The target was the ESX-1 secretion-associated protein from Mycobacterium.

Target sequence: MYTDAALEQAVAEFAELDRVERIGETRGHLLTHLSDAVKALHKAASSLEQLRSNTVYDVEFVDGRDGRDVATFLDDSIRNTRAAYAVAHAVIDRETP

Starting antibody Fv, numbered sequentially along each chain: VH: QVQLQESGPGLVKPSQTLSLTCTVSAYSITNYAYWNWIRQHPGKGLEWIGYINYRGSTNYNPSLKSRVTISRDTSKNQFSLKLSSVTAADTAVYYCARIMPPIPFDSWGQGTTLTVSS VL: DIQMTQSPSSLSASVGDRVTITCRASQNIGDKLAWYQQKPGKVPKPLIYSADVLLSGVPSRFSGSGSGTDFTLTISSLQPEDVATYFCHQYSSEPNTFGAGTKLELK

Computed backbone of the complex, before any changes:
């Protein structure tokens, strides 16, 4: 049996537990989405290489300035997304004993 | 881009302790990653030895665990392998390599050959 | 320990051939499989992770497939520079384990 103060304490404790669980779930989604983003960027780079291997199509897209810009942006995006994943993972691991 | 470079003696006598160091540049070994040692026997496949991670925690291949110590020096951005009581069976090329999830072994050193000979 | 059985141990093929190398895990590893290329006297080079994801700069003639226990590396049209030994690697559980390798040669 709870007094009014004990009941208020118990409600606050359950709310805090729920908040902590939601934070943990959201952290997991962040890591999953960043990992998926790295995979998607690698698949985009593979598609660009496939176009470069077929000299009949899209020569300007893959060999011109715009094609080089796409390759450069893909490489930069992969590097930055991997860095974001690493930082996020390290922060999460620091908060977990 | 991260670069790894092994250094060590090249030749070791049986029963001695092998000591190798991996120098890491362009990435701090205290950032999220796993710092691994892998070896390749002559004409054979690859064998994972173990790692030390960004927090300093270690994990070793059970087949070698009794003889292996992996350590790090964060001020020099280096990690090291000691393998005790070596025999001819430990003759191999030794690599250091990084795992930075989600990609495994994404960066390798050049490898250093260790020969155990009497 | 998860054993990785790789086949064939060696094979010879001509330029332009489709080459298939297989790897079987002794237990379910999901998609946690990587492929490496090692040319003579060189370090292993990562080609594929997560079973089917090519790393940057890997030619599109390389592809990976499979999940669970059975995995395949395919070179759609062999080139002379593809002469190498190929290894699979599971990273689902420790210890990390590798296939014994497939030595690919030109006819």
């Amino acid at each position: 049996m709870y007094t009014d103060a004990a009941l208020e304490q118990a409600v606050a404790e359950f709310a805090e537990l729920d908040r902590v669980e939601r934070i943990g779930e959201t952290r997991g989604h962040l890591l999953t989405h960043l990992s998926d983003a790295v995979k998607a960027l690698h698949k985009a780079a593979s598609s660009l290489e496939q176009l470069r291997s077929n000299t009949v199509y899209d020569v300007e897209f893959v060999d011109g300035r715009d094609g080089r810009d796409v390759a450069t942006f893909l490489d930069d995006s992969i590097r930055n997304t991997r860095a974001a994943y690493a930082v996020a993972h390290a922060v999460i691991d620091r908060e977990t004993p | 881009q991260v670069q790894l470079q092994e250094s060590g003696p090249g030749l070791v006598k049986p029963s001695q302790t092998l000591s190798l160091t991996c120098t890491v540049s362009a990435y701090s070994i205290t950032n999220y990653a796993y710092w691994n040692w892998i070896r390749q026997h002559p004409g054979k496949g690859l064998e994972w030895i173990g790692y030390i991670n960004y927090r300093g925690s270690t994990n070793y291949n059970p087949s070698l665990k009794s003889r292996v110590t992996i350590s790090r020096d964060t001020s020099k951005n280096q990690f090291s392998l000691k393998l005790s009581s070596v025999t001819a069976a430990d003759t191999a090329v030794y690599y250091c390599a990084r795992i930075m999830p989600p990609i495994p072994f994404d960066s390798w050193g050049q490898g250093t050959t260790l020969t155990v000979s009497s | 320990d998860i054993q990785m059985t790789q086949s064939p141990s060696s094979l010879s093929a001509s330029v332009g051939d489709r080459v298939t190398i297989t790897c079987r895990a002794s237990q379910n590893i999901g998609d946690k499989l990587a492929w490496y290329q090692q040319k003579p006297g060189k370090v292993p080079k990562p080609l594929i992770y997560s079973a089917d994801v090519l790393l940057s700069g890997v030619p599109s003639r390389f592809s990976g497939s499979g999940s669970g226990t059975d995995f395949t590396l395919t070179i759609s049209s062999l080139q002379p520079e593809d002469v190498a030994t190929y290894f699979c690697h599971q990273y689902s559980s420790e210890p990390n384990t590798f296939g014994a390798g497939t030595k690919l040669e030109l006819k």

All structures, and all judgments of how a mutation affected binding, were computed rather than measured.

## Variant 1: heavy 27, 101, 106 and light 50

The mutations were heavy Tyr27 to Ser, Pro101 to Tyr and Asp106 to Asn, with light Ser50 to Lys. Heavy Tyr27 had no consistent target contact, heavy Pro101 grazed target Tyr85, heavy Asp106 formed a salt bridge with target Arg82, and light Ser50 hydrogen-bonded to target Lys39.

By the model's reckoning, this variant bound more weakly than the starting design, which remained the incumbent. It could not be placed reliably on the target. Removing an acid beside target Arg82 and adding a positive charge beside target Lys39 were plausible liabilities, though neither was isolated.

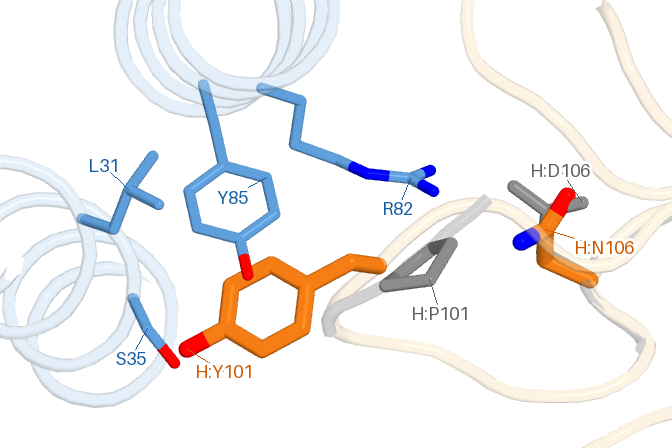
Heavy Pro101 to Tyr and Asp106 to Asn are overlaid on the earlier pose near target Arg82 and Tyr85, with old side chains gray, new ones orange and target residues blue. Throughout, dashed lines are the polar contacts of just the one model drawn; a bond that most other predictions lack is treated as absent in the text.

## Variant 2: heavy 103

Heavy Ile103 to Leu altered a CDR-H3 residue that rested against target Arg82.

Placed in the incumbent, the mutation shifted predicted binding favorably and was carried forward. Leucine kept that contact and also reached target His42. Moving the branch point outward probably let a side chain of the same size fit between both residues.

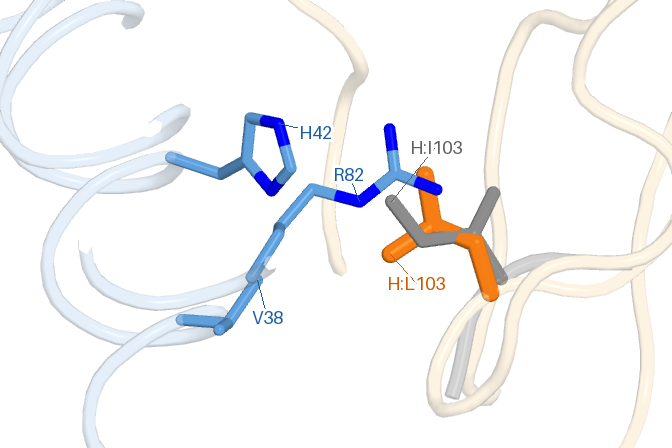
Heavy Ile103 to Leu is shown with target Val38, His42 and Arg82.

## Variant 3: heavy 100 and 106

Heavy Met100 to Phe came with heavy Asp106 to Glu. Both old residues engaged target Arg82, the methionine through packing and a backbone hydrogen bond, the aspartate through a salt bridge.

The pair yielded a binder expected to grip more firmly, and it became the incumbent. Those contacts survived, and the phenylalanine added target Ala86. Salt bridges appeared from heavy Arg55 to target Asp93 and from light Asp52 to target Lys43, while heavy Arg98 no longer sat near the like charge of target Arg82. Broader packing and better charge placement may both have helped, but neither mutation could be credited alone.

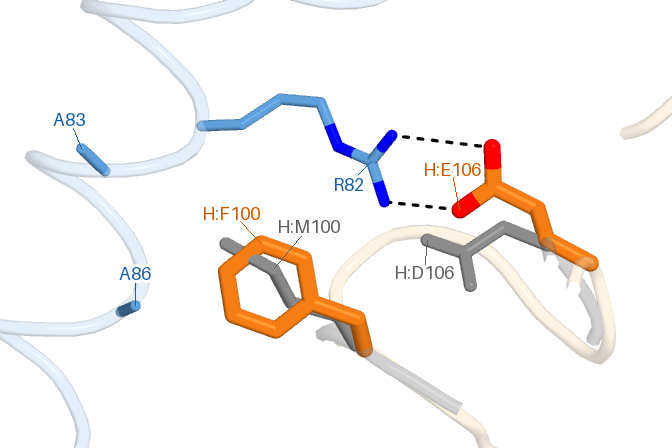
Heavy Met100 to Phe and Asp106 to Glu are shown with target Arg82 and Ala86.

## Variant 4: light 49 and 53

Light Tyr49 to Leu was paired with light Val53 to Ile. Both original residues lay against target Lys39 and His42. The framework tyrosine also hydrogen-bonded to that histidine, and the valine touched target Lys43.

In silico, the mutations lowered affinity, and they were dropped. Isoleucine preserved the valine's contacts, but leucine made no lasting ones, and light Ser50 lost its hydrogen bond to target Lys39. Loss of the tyrosine's ring and hydroxyl seemed the likelier cause.

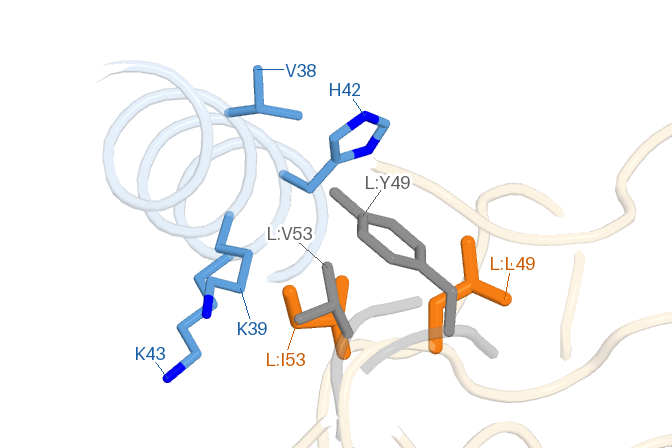
Light Tyr49 to Leu and Val53 to Ile appear beside target Lys39, His42 and Lys43.

## Variant 5: heavy 101 and light 49

Heavy Pro101 to Ser was combined with light Tyr49 to Leu. The proline leaned on target Tyr85, and the tyrosine on target Lys39 and His42.

With these mutations, modelled binding weakened, so the incumbent stood. Serine still met target Tyr85, whereas the leucine again disengaged and light Ser50 again lost its hydrogen bond. The repetition suggested that light Tyr49 mattered, although it was never mutated alone.

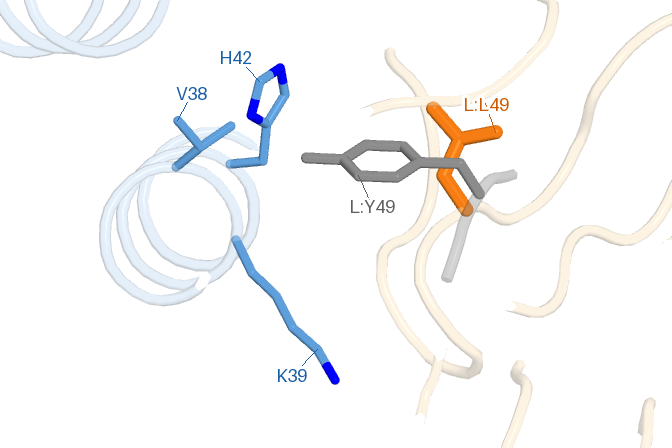
Light Tyr49 to Leu is shown with target Val38, Lys39 and His42.

## Variant 6: light 53

Light Val53 to Tyr enlarged a CDR-L2 residue that touched target Lys39, His42 and Lys43.

The model judged this variant a far weaker binder than the incumbent, and it was discarded. The new ring contacted only target His42, while light Tyr49 lost its hydrogen bond to that histidine and its packing on the target. The bulkier residue apparently displaced a useful neighbor.

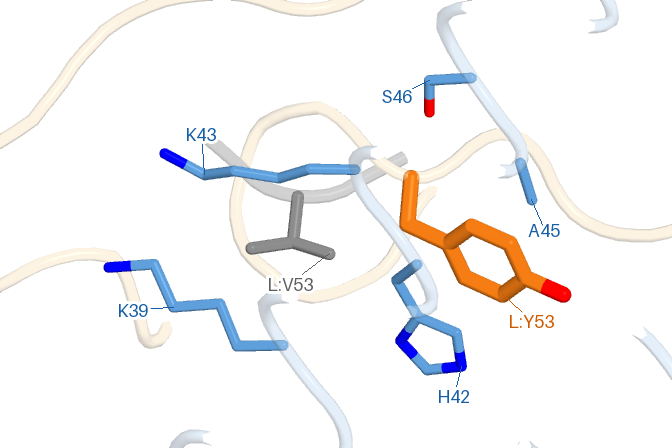
Light Val53 to Tyr appears with target Lys39, His42, Lys43 and Ser46.

## Variant 7: heavy 106

Heavy Glu106 to Gly removed the side chain that paired with target Arg82.

Introduced into the incumbent, it shifted computed binding unfavorably and was not kept. The salt bridge disappeared, as did the backbone hydrogen bond from heavy Phe100 to the same arginine. The acid probably both offset the arginine's charge and held it in position, and glycine may also have loosened the loop.

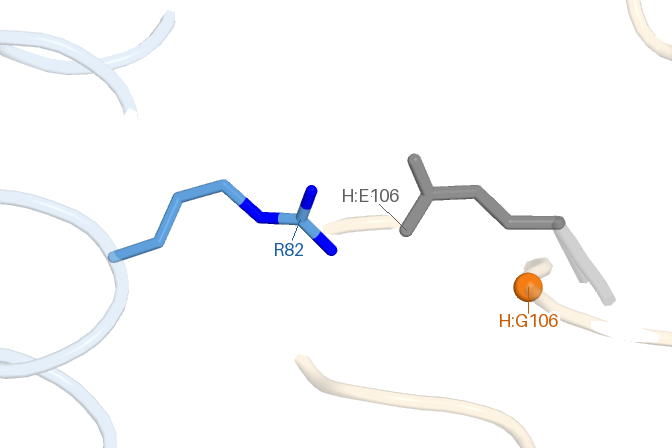
Heavy Glu106 to Gly is shown beside target Arg82.

## Variant 8: heavy 31

Heavy Asn31 to Gly changed a CDR-H1 residue with no persistent target contact.

The resulting binder was predicted to grip about as firmly as the incumbent, which stayed in place. Glycine did not engage the target either, suggesting that this side chain contributed little.

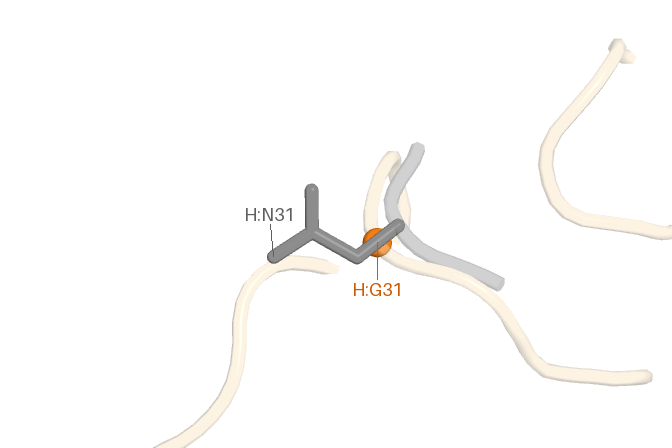
Heavy Asn31 to Gly is shown with no target residue near enough to draw.

## Variant 9: light 56

Light Ser56 to Leu replaced a residue that only brushed target His42.

In silico, affinity was essentially unaltered, and the incumbent was retained. Leucine settled against target His42 and Ile78, so the added contacts brought no evident benefit by themselves.

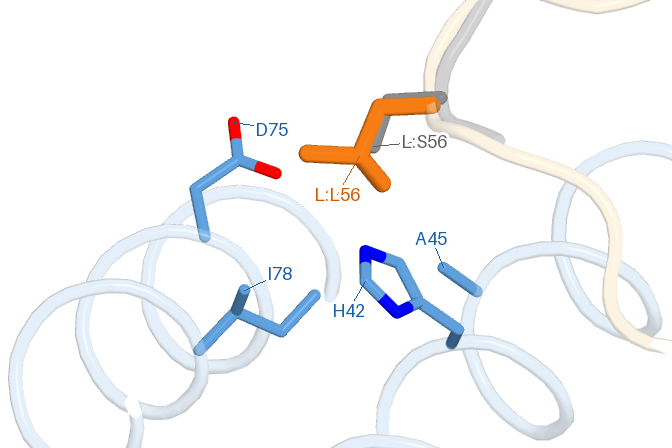
Light Ser56 to Leu appears with target His42, Ala45, Asp75 and Ile78.

## Variant 10: heavy 32 and light 54

Heavy Tyr32 to Ser accompanied light Leu54 to Gln. The tyrosine covered target Ala86, His89 and Ala90 and hydrogen-bonded to the histidine, while the leucine skimmed target His42 and Ser46.

With both mutations, predicted binding weakened sharply, and neither was kept. No dependable pose emerged. Serine was presumably too short to replace a ring lying along the target helix, although a contribution from the light mutation could not be excluded.

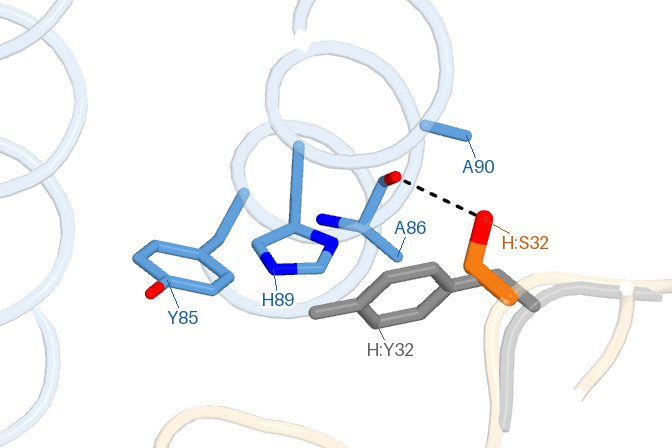
Heavy Tyr32 to Ser is shown with target Ala86, His89 and Ala90.

## Variant 11: heavy 54 and light 54

Heavy Tyr54 to Glu was tried with light Leu54 to Asp. The tyrosine touched target Ala90 and hydrogen-bonded to target Asp93, and the leucine lay at the fringe of target His42 and Ser46.

The model rated this variant a much weaker binder, leaving the incumbent unchanged. The aspartate remained peripheral, the glutamate held no contact, and heavy Arg55 lost its salt bridge and hydrogen bond to target Asp93. An acid in place of a hydrogen-bond donor probably repelled that target carboxylate, though its effect was not isolated.

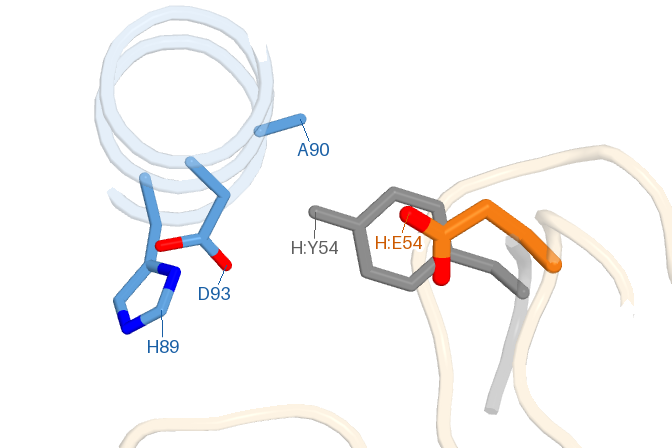
Heavy Tyr54 to Glu appears beside target His89, Ala90 and Asp93.

## Variant 12: heavy 100, 106 and light 50, 56

This variant combined heavy Phe100 to Glu and Glu106 to Tyr with light Ser50 to Asp and Ser56 to Ala. Both heavy residues engaged target Arg82, and the phenylalanine also met target Ala86. Light Ser50 hydrogen-bonded to target Lys39, and light Ser56 grazed target His42.

Together the mutations shifted modelled binding unfavorably and were set aside. Heavy Glu100 took over the salt bridge to target Arg82, and light Asp50 formed one with target Lys39. Light Ala56 stayed marginal, heavy Tyr106 disengaged, and light Asp52 lost its bridge to target Lys43. The new charge pairs apparently did not repay the lost ones and the missing aromatic packing.

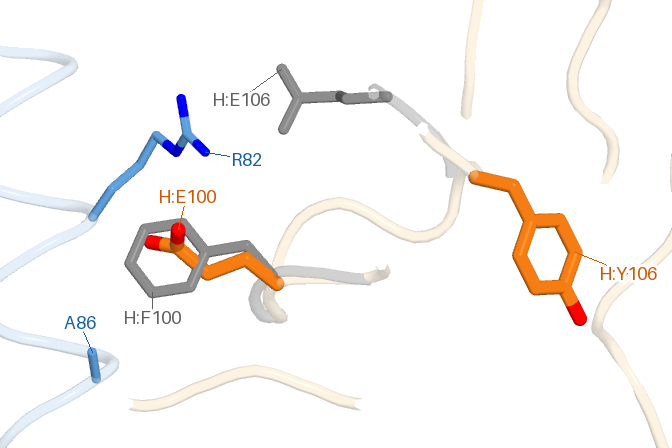
Heavy Phe100 to Glu and Glu106 to Tyr are shown with target Arg82 and Ala86.

## Variant 13: light 50

Light Ser50 to Asp was tested alone, replacing a residue that touched and hydrogen-bonded to target Lys39.

It yielded a binder expected to grip less firmly than the incumbent and was rejected. Aspartate kept the packing and formed a salt bridge, so the contacts did not explain the result. Light Asp31 had paired with this lysine from the start, and a second acid may have cost more in shed water than it returned.

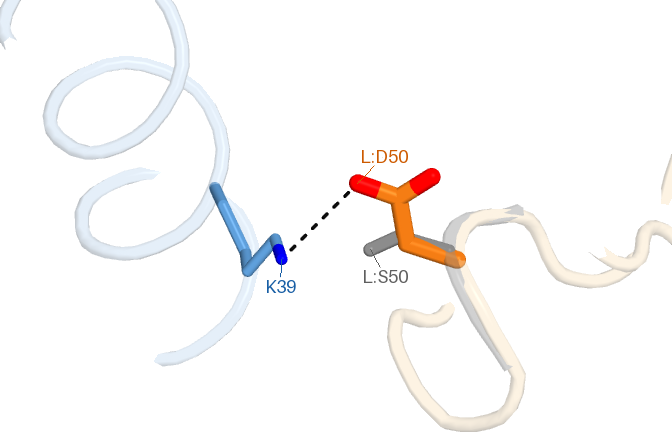
Light Ser50 to Asp is shown beside target Lys39.

## Variant 14: heavy 31, 101 and light 55, 56

Heavy Asn31 to Gly and Pro101 to Lys were joined by light Leu55 to Phe and Ser56 to Leu. The proline rested on target Tyr85 and the serine brushed target His42, while the other two had no stable target contact.

In silico, the combination raised affinity, and all four mutations entered the incumbent. Light Leu56 met target His42 and Ile78, heavy Lys101 grazed target Tyr85 and His89, and heavy Gly31 and light Phe55 stayed unengaged. Heavy Tyr34 gained contact with target His89, although heavy Tyr32 left target Ala90 and heavy Phe100 lost its backbone hydrogen bond. The mutations at heavy 31 and light 56 had each been neutral alone, so the gain probably involved the other two or a joint effect.

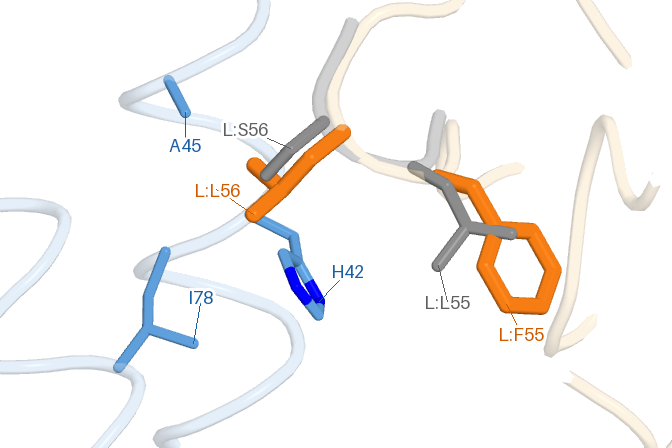
Light Leu55 to Phe and Ser56 to Leu appear with target His42, Ala45 and Ile78.

## Variant 15: heavy 103

Heavy Leu103 to Phe enlarged a residue that now lay against target His42.

With this mutation, computed binding weakened greatly, and leucine was retained. The ring reached target Val38, His42 and Arg82, but heavy Arg98 again came near the like charge of target Arg82. Despite touching more of the target, phenylalanine may have been too bulky to leave the loop seated as before.

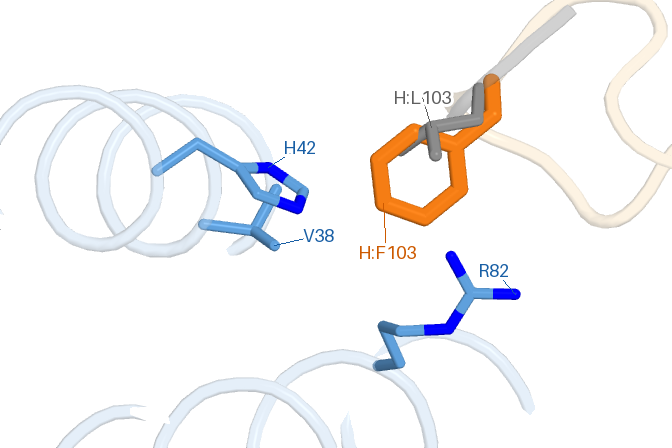
Heavy Leu103 to Phe is shown with target Val38, His42 and Arg82.

## Variant 16: heavy 102

Heavy Pro102 to Ile changed a CDR-H3 residue nestled against target Ser35 and Tyr85.

By the model's estimate, this variant bound far more weakly, so the proline stayed. Isoleucine kept both contacts and added target Val38, but heavy Leu103 lost target His42 and heavy Arg98 approached target Arg82. Proline's constrained backbone had probably maintained a loop shape that suited its neighbors.

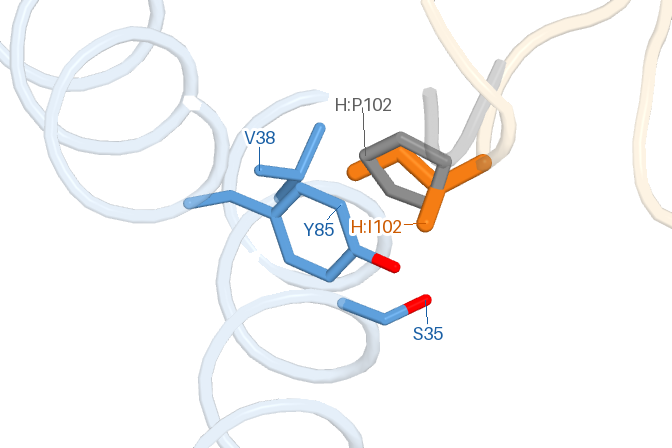
Heavy Pro102 to Ile appears with target Ser35, Val38 and Tyr85.

## Variant 17: heavy 54, 55, 103 and 106

The heavy chain received Tyr54 to Val, Arg55 to Trp, Leu103 to Tyr and Glu106 to Asp. The original tyrosine and arginine both made polar contacts with target Asp93, the leucine touched target His42, and the glutamate paired with target Arg82.

Placed in the incumbent, the set shifted predicted binding very unfavorably and was discarded. Valine disengaged, and tryptophan lay on target Ala90 and Asp93 without the polar bonds. Heavy Tyr103 hydrogen-bonded to target His42 while light Tyr49 lost that bond. Heavy Asp106 kept the salt bridge, but heavy Arg98 drew close to target Arg82. Lost pairing with target Asp93 and another ring at heavy 103 were both plausible causes.

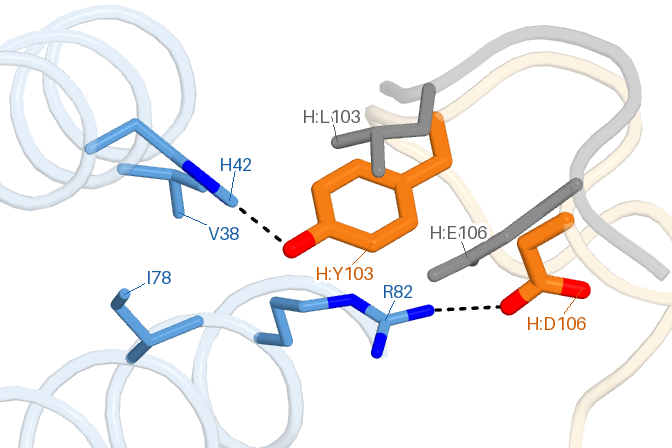
Heavy Leu103 to Tyr and Glu106 to Asp are shown with target Val38, His42, Ile78 and Arg82.

## Variant 18: heavy 34 and 106

Heavy Tyr34 to Trp came with heavy Glu106 to Thr. The tyrosine contacted target His89, and the glutamate bridged to target Arg82.

The pair yielded a binder predicted to hold less firmly, and the incumbent stood. Tryptophan kept the histidine contact, but threonine scarcely reached target Arg82, which again had heavy Arg98 nearby. Heavy Leu103 also left target His42. Given the earlier glycine result at heavy 106, the missing acid was the likelier cause.

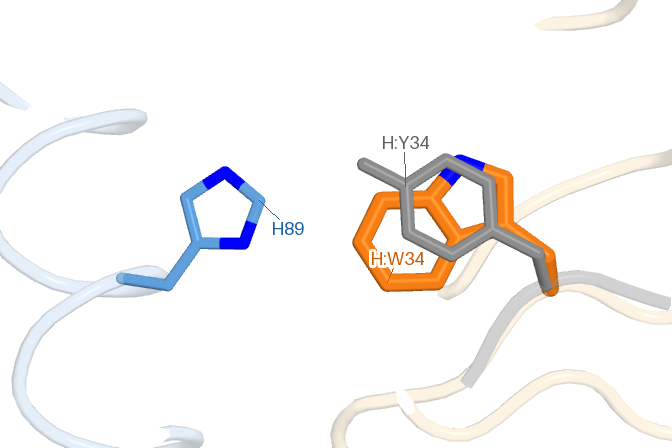
Heavy Tyr34 to Trp is shown beside target His89.

## The final design

The best design was variant 14, predicted to bind far better than the start, with moderate confidence in its modelled interface. It carried heavy Asn31 to Gly, Met100 to Phe, Pro101 to Lys, Ile103 to Leu and Asp106 to Glu, plus light Leu55 to Phe and Ser56 to Leu.

Final sequence: VH: QVQLQESGPGLVKPSQTLSLTCTVSAYSITGYAYWNWIRQHPGKGLEWIGYINYRGSTNYNPSLKSRVTISRDTSKNQFSLKLSSVTAADTAVYYCARIFKPLPFESWGQGTTLTVSS VL: DIQMTQSPSSLSASVGDRVTITCRASQNIGDKLAWYQQKPGKVPKPLIYSADVLFLGVPSRFSGSGSGTDFTLTISSLQPEDVATYFCHQYSSEPNTFGAGTKLELK

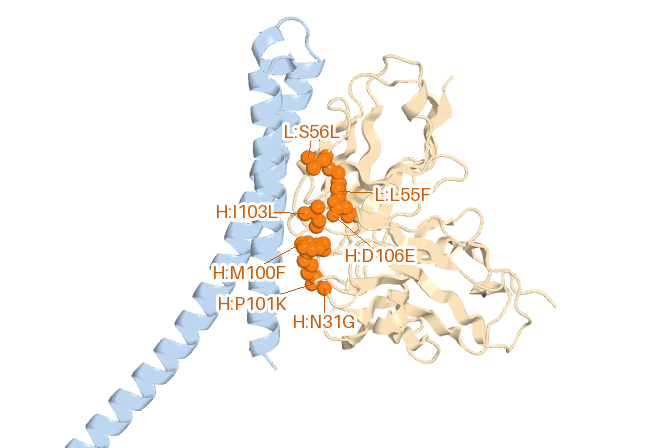
The final complex is shown with the target pale blue, the binder pale orange and side chains that differ from the start as orange spheres.

## What the predictions favored

Around target Arg82, the predictions favored an acid at heavy 106, with glutamate there and phenylalanine at heavy 100 the best pairing tried. Nearby they favored proline at heavy 102 against target Ser35 and Tyr85, and leucine at heavy 103 against target His42. Along target Ala86 to Asp93, combined mutations supported keeping the hydrogen-bonding rings of heavy Tyr32 and Tyr54 and the positive charge of heavy Arg55.

At target Lys39, His42 and Lys43, the preferred light residues were tyrosine at 49, a small neutral serine at 50 and a compact valine at 53. Light Asp31 and Asp52 supplied salt bridges but were never varied. Heavy 31 and light 56 tolerated change.

The predictions disfavored aromatic rings at heavy 103 or light 53, an acid at light 50 and probably at heavy 54, and changes that brought heavy Arg98 back toward target Arg82. Extra contacts were a poor guide to predicted affinity, especially when they came at the expense of a neighbor's interactions.